The site on this DUF3658 domain-containing protein poses a problem of mixed chemistry. Helices present small side chains with aspartates nearby, while the neighbouring loops and strands set arginines and a lysine among a glutamate, a methionine and a phenylalanine. A binder, here a nanobody (VHH), has to meet both signs of charge and some nonpolar surface at once.

The target sequence is: MDPADSQDDPPLDAEDLEAVAALTPDDFNAIDRALLTTSSTSWRKVASVVGTAVDAYPDFYKVPDVFYAQRVRALVADGKLEARGNLHRMRFSEVRLPQAR

The starting nanobody is: DVQLVESGGGLVQPGGSLRLSCVASGFTIGSSDLGWVRQAPGKGLEWVSDIFGGSLTYYADSVKGRFAISRDNAKNTLYLQMNRLKPEDTAVYYCARHSDDDVDDSEDGYDIAGQGTQVTVSS

Predicted complex (target, then binder):
Amino acid sequence: MDPADSQDDPPLDAEDLEAVAALTPDDFNAIDRALLTTSSTSWRKVASVVGTAVDAYPDFYKVPDVFYAQRVRALVADGKLEARGNLHRMRFSEVRLPQAR
Amino acid sequence: DVQLVESGGGLVQPGGSLRLSCVASGFTIGSSDLGWVRQAPGKGLEWVSDIFGGSLTYYADSVKGRFAISRDNAKNTLYLQMNRLKPEDTAVYYCARHSDDDVDDSEDGYDIAGQGTQVTVSS
């Protein structure tokens, strides 16, 4: 696959920030649960996890994909996911659930 | 068992449109990450577009705004709508499935592709 560019994922725009600002802590938890449910112990592209989570939880379909990618980074920082690649480029990074081997 | 079959190519004038189809068998496209790549004569493969997780679409800069990837899960078919075609779009177009991972952990790649469909954009 030929990467299209070397830029990070786009930032949230003003409309995106308004949508995110309306989210409650329960909404954040629901998004995080969707991302974890979509993940597996096998490596998956972050874009695949995000896209599946968005489709599986349509109440948040106006929330941008790049916000879901921010939640992935938070879950990795919290030890809930393992990661490889550049997490600021969701098409070129991967995550999996941590698990003893 | 697992197969992708492209169709819809042909000869079209610059500025014209085509819609490519890619029918999958042996797996469900709704649970797969898919894309289109193309190969111009004498050139390597060039990435065109991807669709991830059913709703996320991405495009190469050279086609952004002109091409649209989509899928119809009921027909198990992936589409590429190509508008405002240019001579530089002339290529064999392949649809492909992204690896589900395991054996491909170290790189982003496709594990299956079709035989391709020719698109020729010429006056």

All structures and outcomes here are computed rather than measured, with each change judged by how a model rates the predicted interface. Residues are numbered sequentially along each chain, not by an antibody scheme. Each step makes substitutions in the parent, the best design so far.

At the start, the binder's F52 rests against target K45, A47, S48 and R91. Binder L56 covers target V50, G51 and D65, and binder W47 and Y58 also meet target R91. In the binder's long, acidic CDR3 loop, D105 and D108 form salt bridges with target R84 and K45, respectively.

Step 1, D102S+D105M, leaves predicted binding essentially unchanged. Binder position 105 gives up its salt bridge with target R84, and the methionine lies against target F92, S93 and E94 instead. The new serine hydrogen-bonds to R84 through its backbone, while binder Y58 loses its hydrogen bond to target D65. Gains and losses may cancel, and the parent stays.

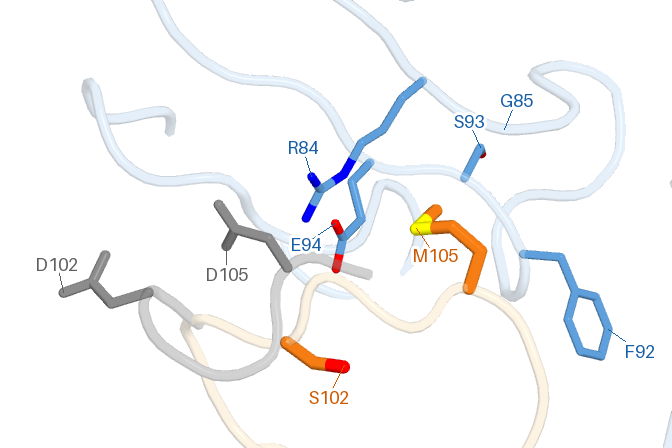
D102S+D105M near target R84, F92 and E94, with the old binder overlaid on the new pose; old side chains are gray, new ones orange and target residues blue. Here and below, any dashes link polar atoms that lie close in one sampled model; some don't hold up in repeat predictions, and the text doesn't count them.

Step 2 tries D105E, and predicted affinity is about the same. Glutamate keeps the charge but reaches one carbon farther, leaving target R84 to touch target F92, near the like charge of target E94. With both replacements tolerated, the original salt bridge seems to contribute little, as is common for ion pairs that compete with water. The substitution is not kept.

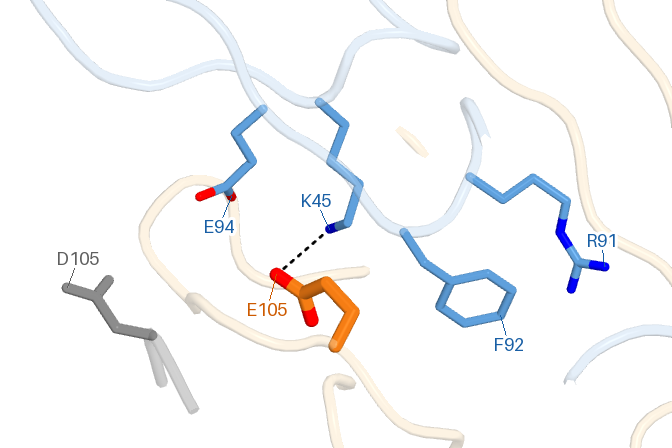
D105E beside target K45, R91, F92 and E94, with the old binder overlaid on the new pose.

In step 3, G53V is predicted to strengthen binding. Like the glycine, the valine only grazes the target helix around S48, G51 and T52. The pose shifts, however: binder L45 meets target M1, binder Y110 forms a backbone-to-backbone hydrogen bond with that methionine, and binder D105 leaves target R84. Binder E107 also approaches the like charge of target D2. Valine restricts a backbone much more than glycine does, so it may act by reseating the binder. This design becomes the parent.

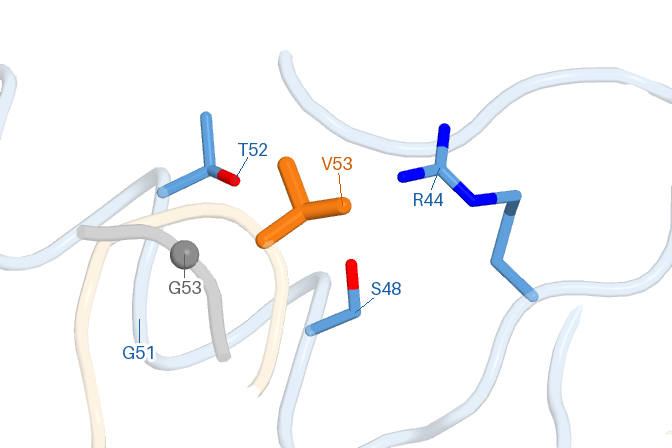
G53V beside target R44, S48, G51 and T52.

Step 4 makes Y58F+V103T, and predicted binding is improved. Without its hydroxyl, the binder's ring at 58 cannot hydrogen-bond to target D65, but it keeps target R91 and adds A47 and M90, nonpolar neighbours that plausibly suit phenylalanine. Binder L56 also gains target A47. The threonine, like the valine before it, only brushes target R84. The contacts point toward position 58, though neither substitution is tested alone. Both are carried forward.

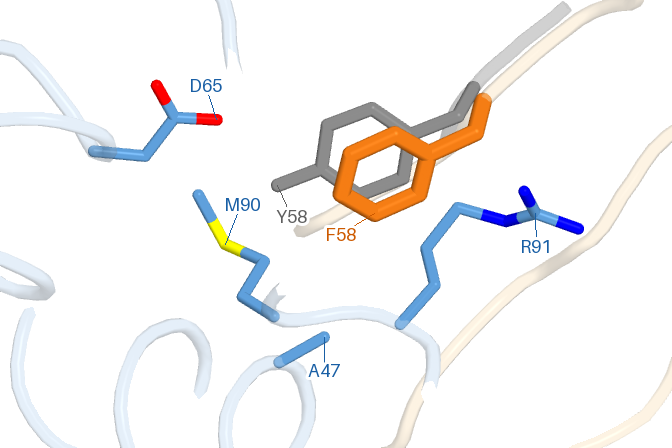
Y58F among target A47, D65, M90 and R91.

With S31G+G54L+D100A+D101E in step 5, predicted binding is much weaker. The new residues at 31, 54 and 100 make no lasting contact, whereas binder E101 reaches target R44, K45 and R84. The pose shifts, giving binder D33 a salt bridge to target K45, but binder F52 loses target S48 and binder L56 loses target V50. New polar contacts may be poor payment for disturbed packing on the helix, although no single substitution can be blamed. The parent stands.

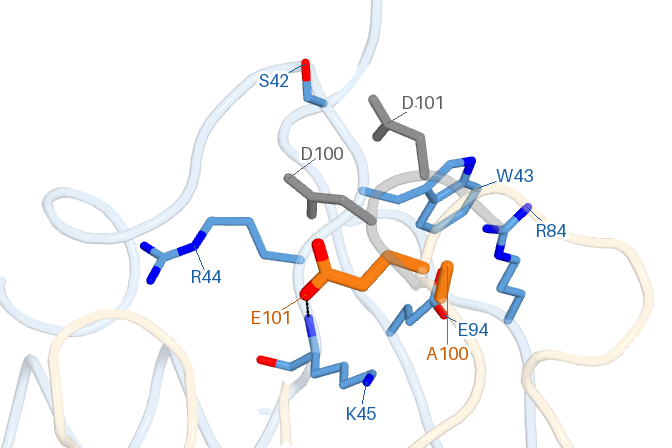
D100A+D101E near target W43, R44, K45 and R84.

Step 6, V53A+L56Y+T103E+E107F, is predicted to weaken binding greatly. The binder's leucine at 56 spans target A47, V50, G51 and D65. In a shifted pose, the tyrosine lies over target G51 and T52 instead, hydrogen-bonding to the latter. Binder A53 only skims the helix, E103 has no stable partner, and F107 finds target R84 and G85. Losing the leucine's fit is one plausible cause among several, and the set is discarded.

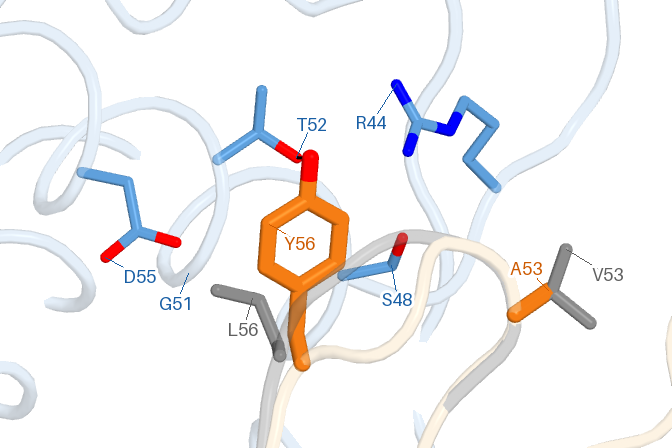
V53A+L56Y near target S48, G51, T52 and D55, with the old binder overlaid on the new pose.

Step 7 introduces L56R+S99Y+D102Q+S106I, and predicted affinity is lower. Arginine might seem a match for the nearby target aspartates, yet it makes only glancing contact with target G51 and D55, and the leucine's packing is gone. In CDR3, Y99, Q102 and I106 engage target K45, W43 and R84, respectively. Together with step 6, this suggests that position 56 prefers a moderately sized nonpolar side chain, though neither step isolates it. Nothing is kept.

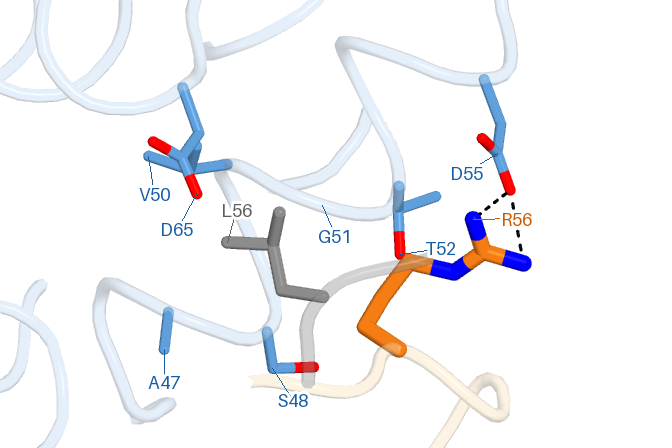
L56R beside target A47, V50, G51, D55 and D65.

Step 8 is F52V, and predicted binding is sharply reduced. In the parent, the ring touches target K45, A47, S48 and R91, linking the helix with the loops. With valine, the model cannot place the binder reliably. Both side chains are hydrophobic, so the likely requirement is the ring's reach and flat face, which suit the long side chains of lysine and arginine. F52 stays.

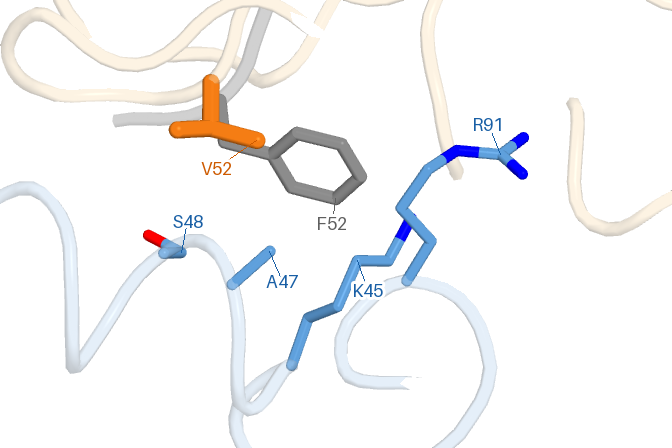
F52V with target K45, A47, S48 and R91.

For D101G+D105E, step 9, predicted binding is stronger. The binder's aspartate at 101 only brushes target W43 and R84, whereas the glycine's backbone hydrogen-bonds to target R84 and E94. Position 105 has no regular partner before or after. Elsewhere, binder D108 gains target F92 and a salt bridge to target R89. Since D105E alone is neutral in an earlier parent, the glycine is the likelier contributor, perhaps by letting the backbone approach without bringing an acid toward E94. Both enter the parent.

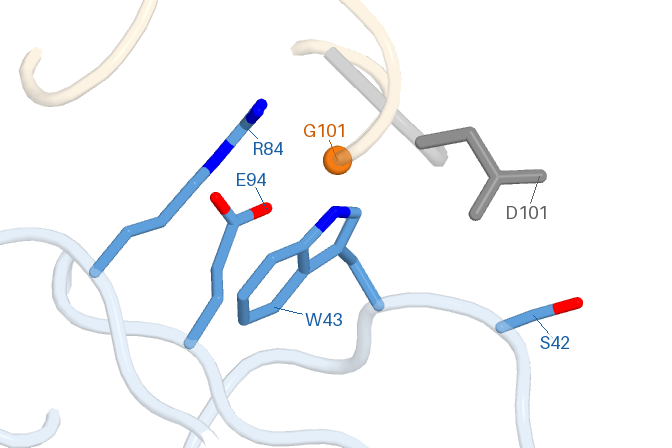
D101G near target S42, W43, R84 and E94.

After step 10, D33Y+G54S+G101E+Y110W, the design is far less likely to bind, by the model. No dependable pose emerges, so only the parent's contacts can be read. There, binder G101 bonds to target R84 and E94, binder Y110 holds target M1 and P3, and binder D33 and G54 lightly touch the target. Every replacement is larger, so crowding is possible, but its source cannot be located. The parent is retained.

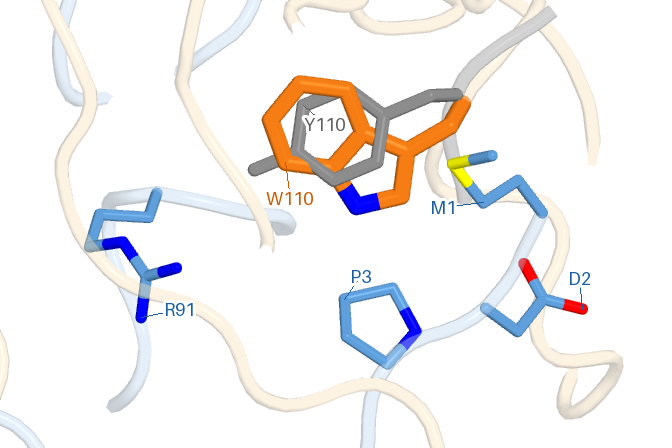
Y110W near target M1, D2, P3 and R91, with the variant overlaid on the earlier design's pose.

Step 11 makes G109A, and predicted affinity is higher. The glycine only skirts target M1 and D2. The alanine sits against target F92 and makes a backbone hydrogen bond to D2. Binder H98 also reaches F92, while binder D108 loses both that ring and its salt bridge to target R89. A well-placed methyl group beside an aromatic ring appears to be worth more here than the ion pair. A109 is carried forward.

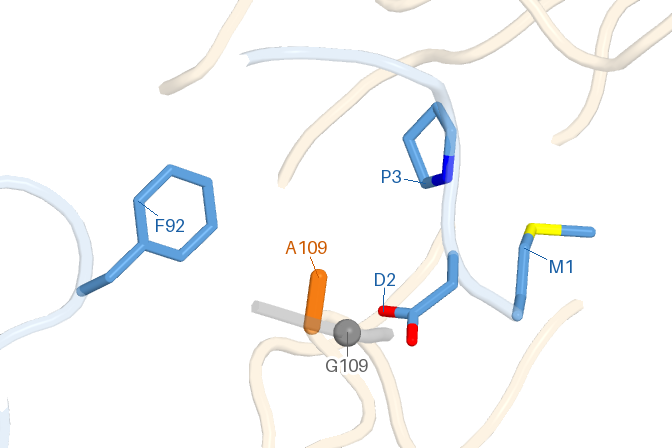
G109A with target M1, D2, P3 and F92.

In step 12, F52Q+V53N+G101Y+E107Y, predicted binding is much weaker. The model finds no trustworthy arrangement of the complex. Polar amides replace the binder's ring at 52 and valine at 53, and tyrosines replace both the glycine bonded to target E94 and a glutamate at the fringe near target D2. Step 8 suggests that losing F52 could be enough, though the others may contribute. All are dropped.

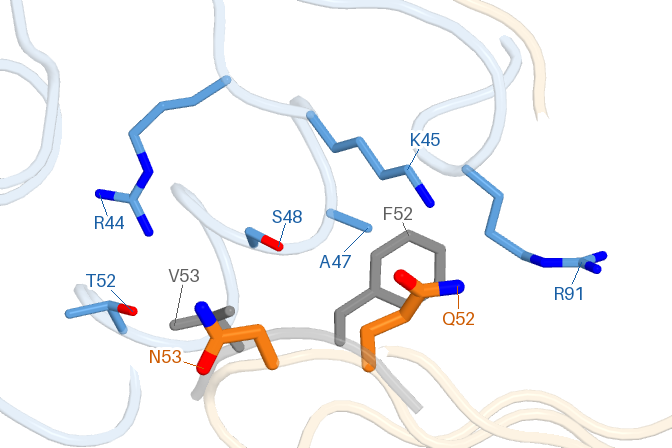
F52Q+V53N with target K45, A47, S48, T52 and R91.

Step 13, G54F+S55E, is predicted to weaken binding. The phenylalanine covers target G51, T52 and D55, which the glycine hardly reaches. However, the binder's serine at 55 hydrogen-bonds to target D55, and the glutamate, which shares that residue's charge, finds no partner. Binder L56 also loses target V50 and G51, and binder D50 loses its salt bridge to target R91. The added ring apparently fails to offset these losses, and the parent stays.

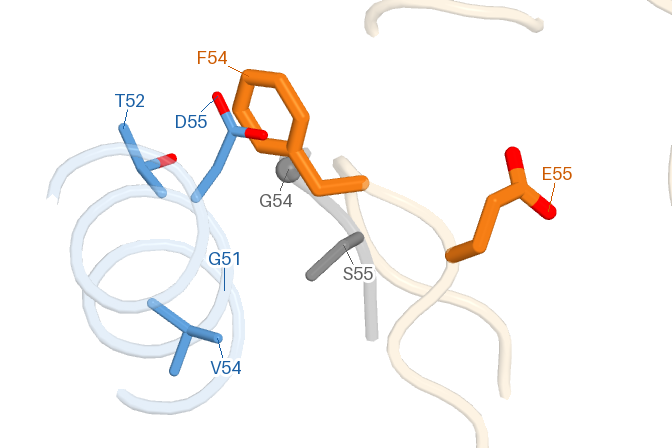
G54F+S55E beside target G51, T52, V54 and D55.

Step 14 tests D100Q, with predicted binding about unchanged. The aspartate sits at the margin of target R84 and E94, and the glutamine is similarly loose, also brushing target W43 and K45. Binder H98 and A109 slip off target F92 at no evident cost, a caution against explaining step 11 by that contact alone. The charge at 100 seems dispensable, but the parent is not replaced.

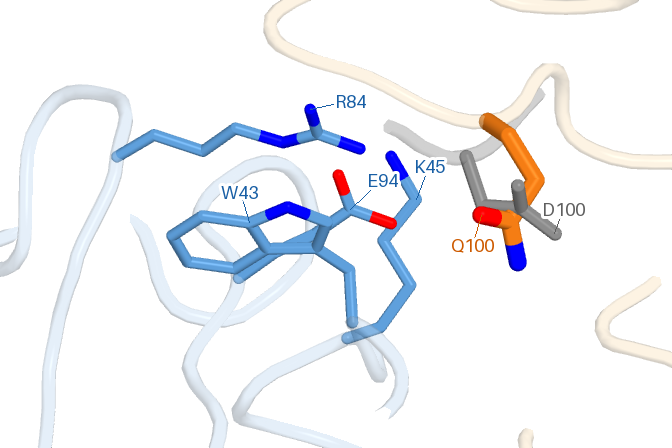
D100Q near target W43, K45, R84 and E94.

With H98L+D108F in step 15, predicted binding is reduced. The binder's histidine lies against target K45 and F92, while the leucine scarcely reaches K45. Phenylalanine at 108 removes a like charge near target D2 but only grazes F92. Binder F52 also loses target S48, and binder A109 loses F92. Added hydrophobicity seems of little use unless the side chains fit, though the pair cannot be separated. Neither is kept.

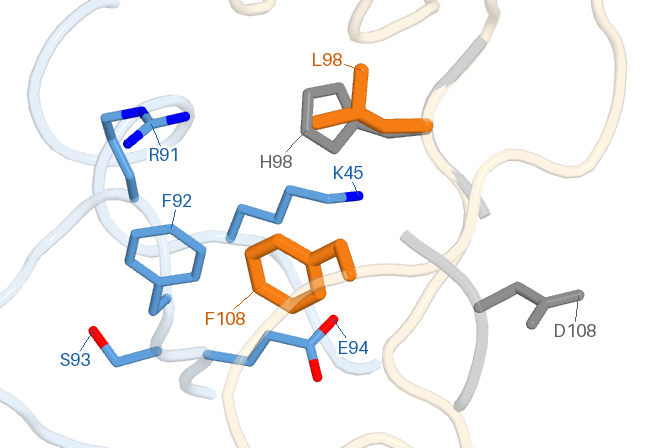
H98L+D108F near target K45, R91, F92 and E94, with the old binder overlaid on the new pose.

Step 16, D100Q+D102S+S106G+E107I, makes the design more likely to bind, by the model. Binder position 102 trades target S42 and W43 for a backbone hydrogen bond to target K45, while the other new residues touch only lightly. Their unchanged neighbours gain contacts: binder T103 settles against target R84 and E94, and binder E105 against target R89. Binder V37 and L45 release target M1. A less acidic, more flexible loop may seat better between the target's mixed charges. D100Q alone is neutral in this parent, so the gain appears to need something from the rest. The whole set is adopted.

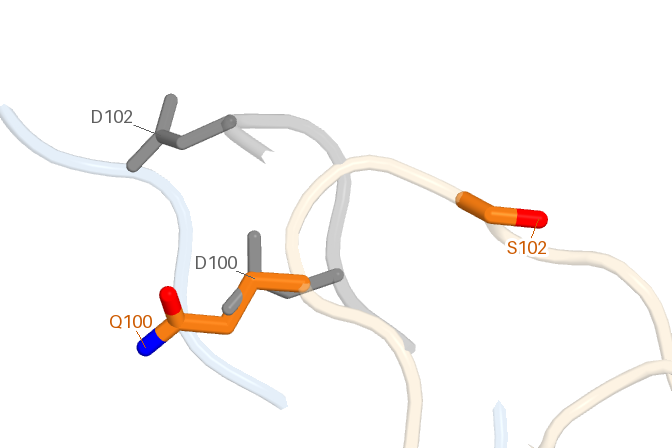
D100Q+D102S with the old binder overlaid on the new pose and no target residue close enough to draw.

Step 17 makes I29F, and predicted affinity stays about level. Neither side chain at this binder position keeps contact with the target, so the added ring presumably has nothing to act on. The parent keeps its isoleucine.

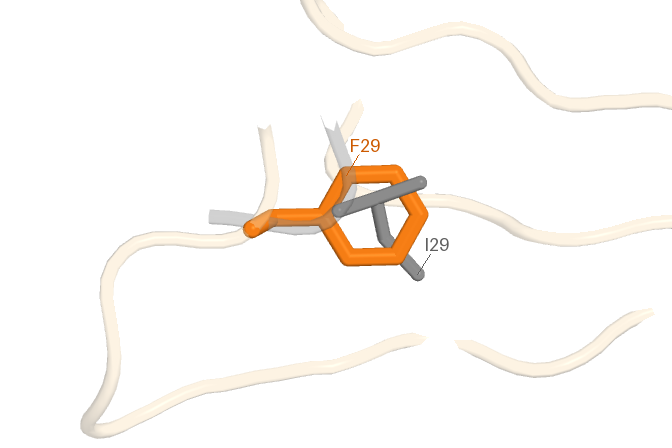
I29F, with no target residue close enough to draw.

The best design overall comes from step 16 and carries G53V+Y58F+D100Q+D101G+D102S+V103T+D105E+S106G+E107I+G109A. Its predicted binding is far stronger than that of the starting nanobody, and the model is confident in its interface.

Its sequence is: DVQLVESGGGLVQPGGSLRLSCVASGFTIGSSDLGWVRQAPGKGLEWVSDIFVGSLTFYADSVKGRFAISRDNAKNTLYLQMNRLKPEDTAVYYCARHSQGSTDEGIDAYDIAGQGTQVTVSS

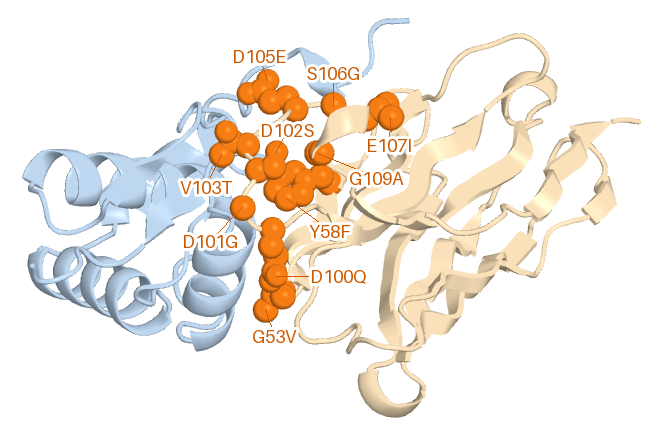
The final complex, with the target pale blue, the binder pale orange and the side chains that differ from the start as orange spheres.

Against this target, the predictions favor an aromatic and aliphatic core laid across the target helix and R91. The clearest requirement is the ring of binder F52. Around it, the favored design has valine at 53, leucine at 56 over target A47, V50, G51 and D65, and phenylalanine at 58 against target A47, M90 and R91. Binder W47 and a salt bridge from binder D50 also hold R91, while binder D33 hydrogen-bonds to target S48.

In CDR3, the predictions favor small residues and fewer acids. Binder G101 and S102 offer backbone hydrogen bonds to target R84 and K45, respectively, binder T103 fits against target R84, G85 and E94, and binder A109 meets target F92. An acid still has a place at binder position 105, where it pairs with target R89.

The predictions argue against shrinking binder F52. Less certainly, because these changes come in combinations, they also argue against tyrosine or arginine at 56, a large side chain at 101, and replacing binder G54, S55 or H98. A new salt bridge or hydrophobic group is no assurance of higher predicted affinity, especially when the core loses its fit on the helix.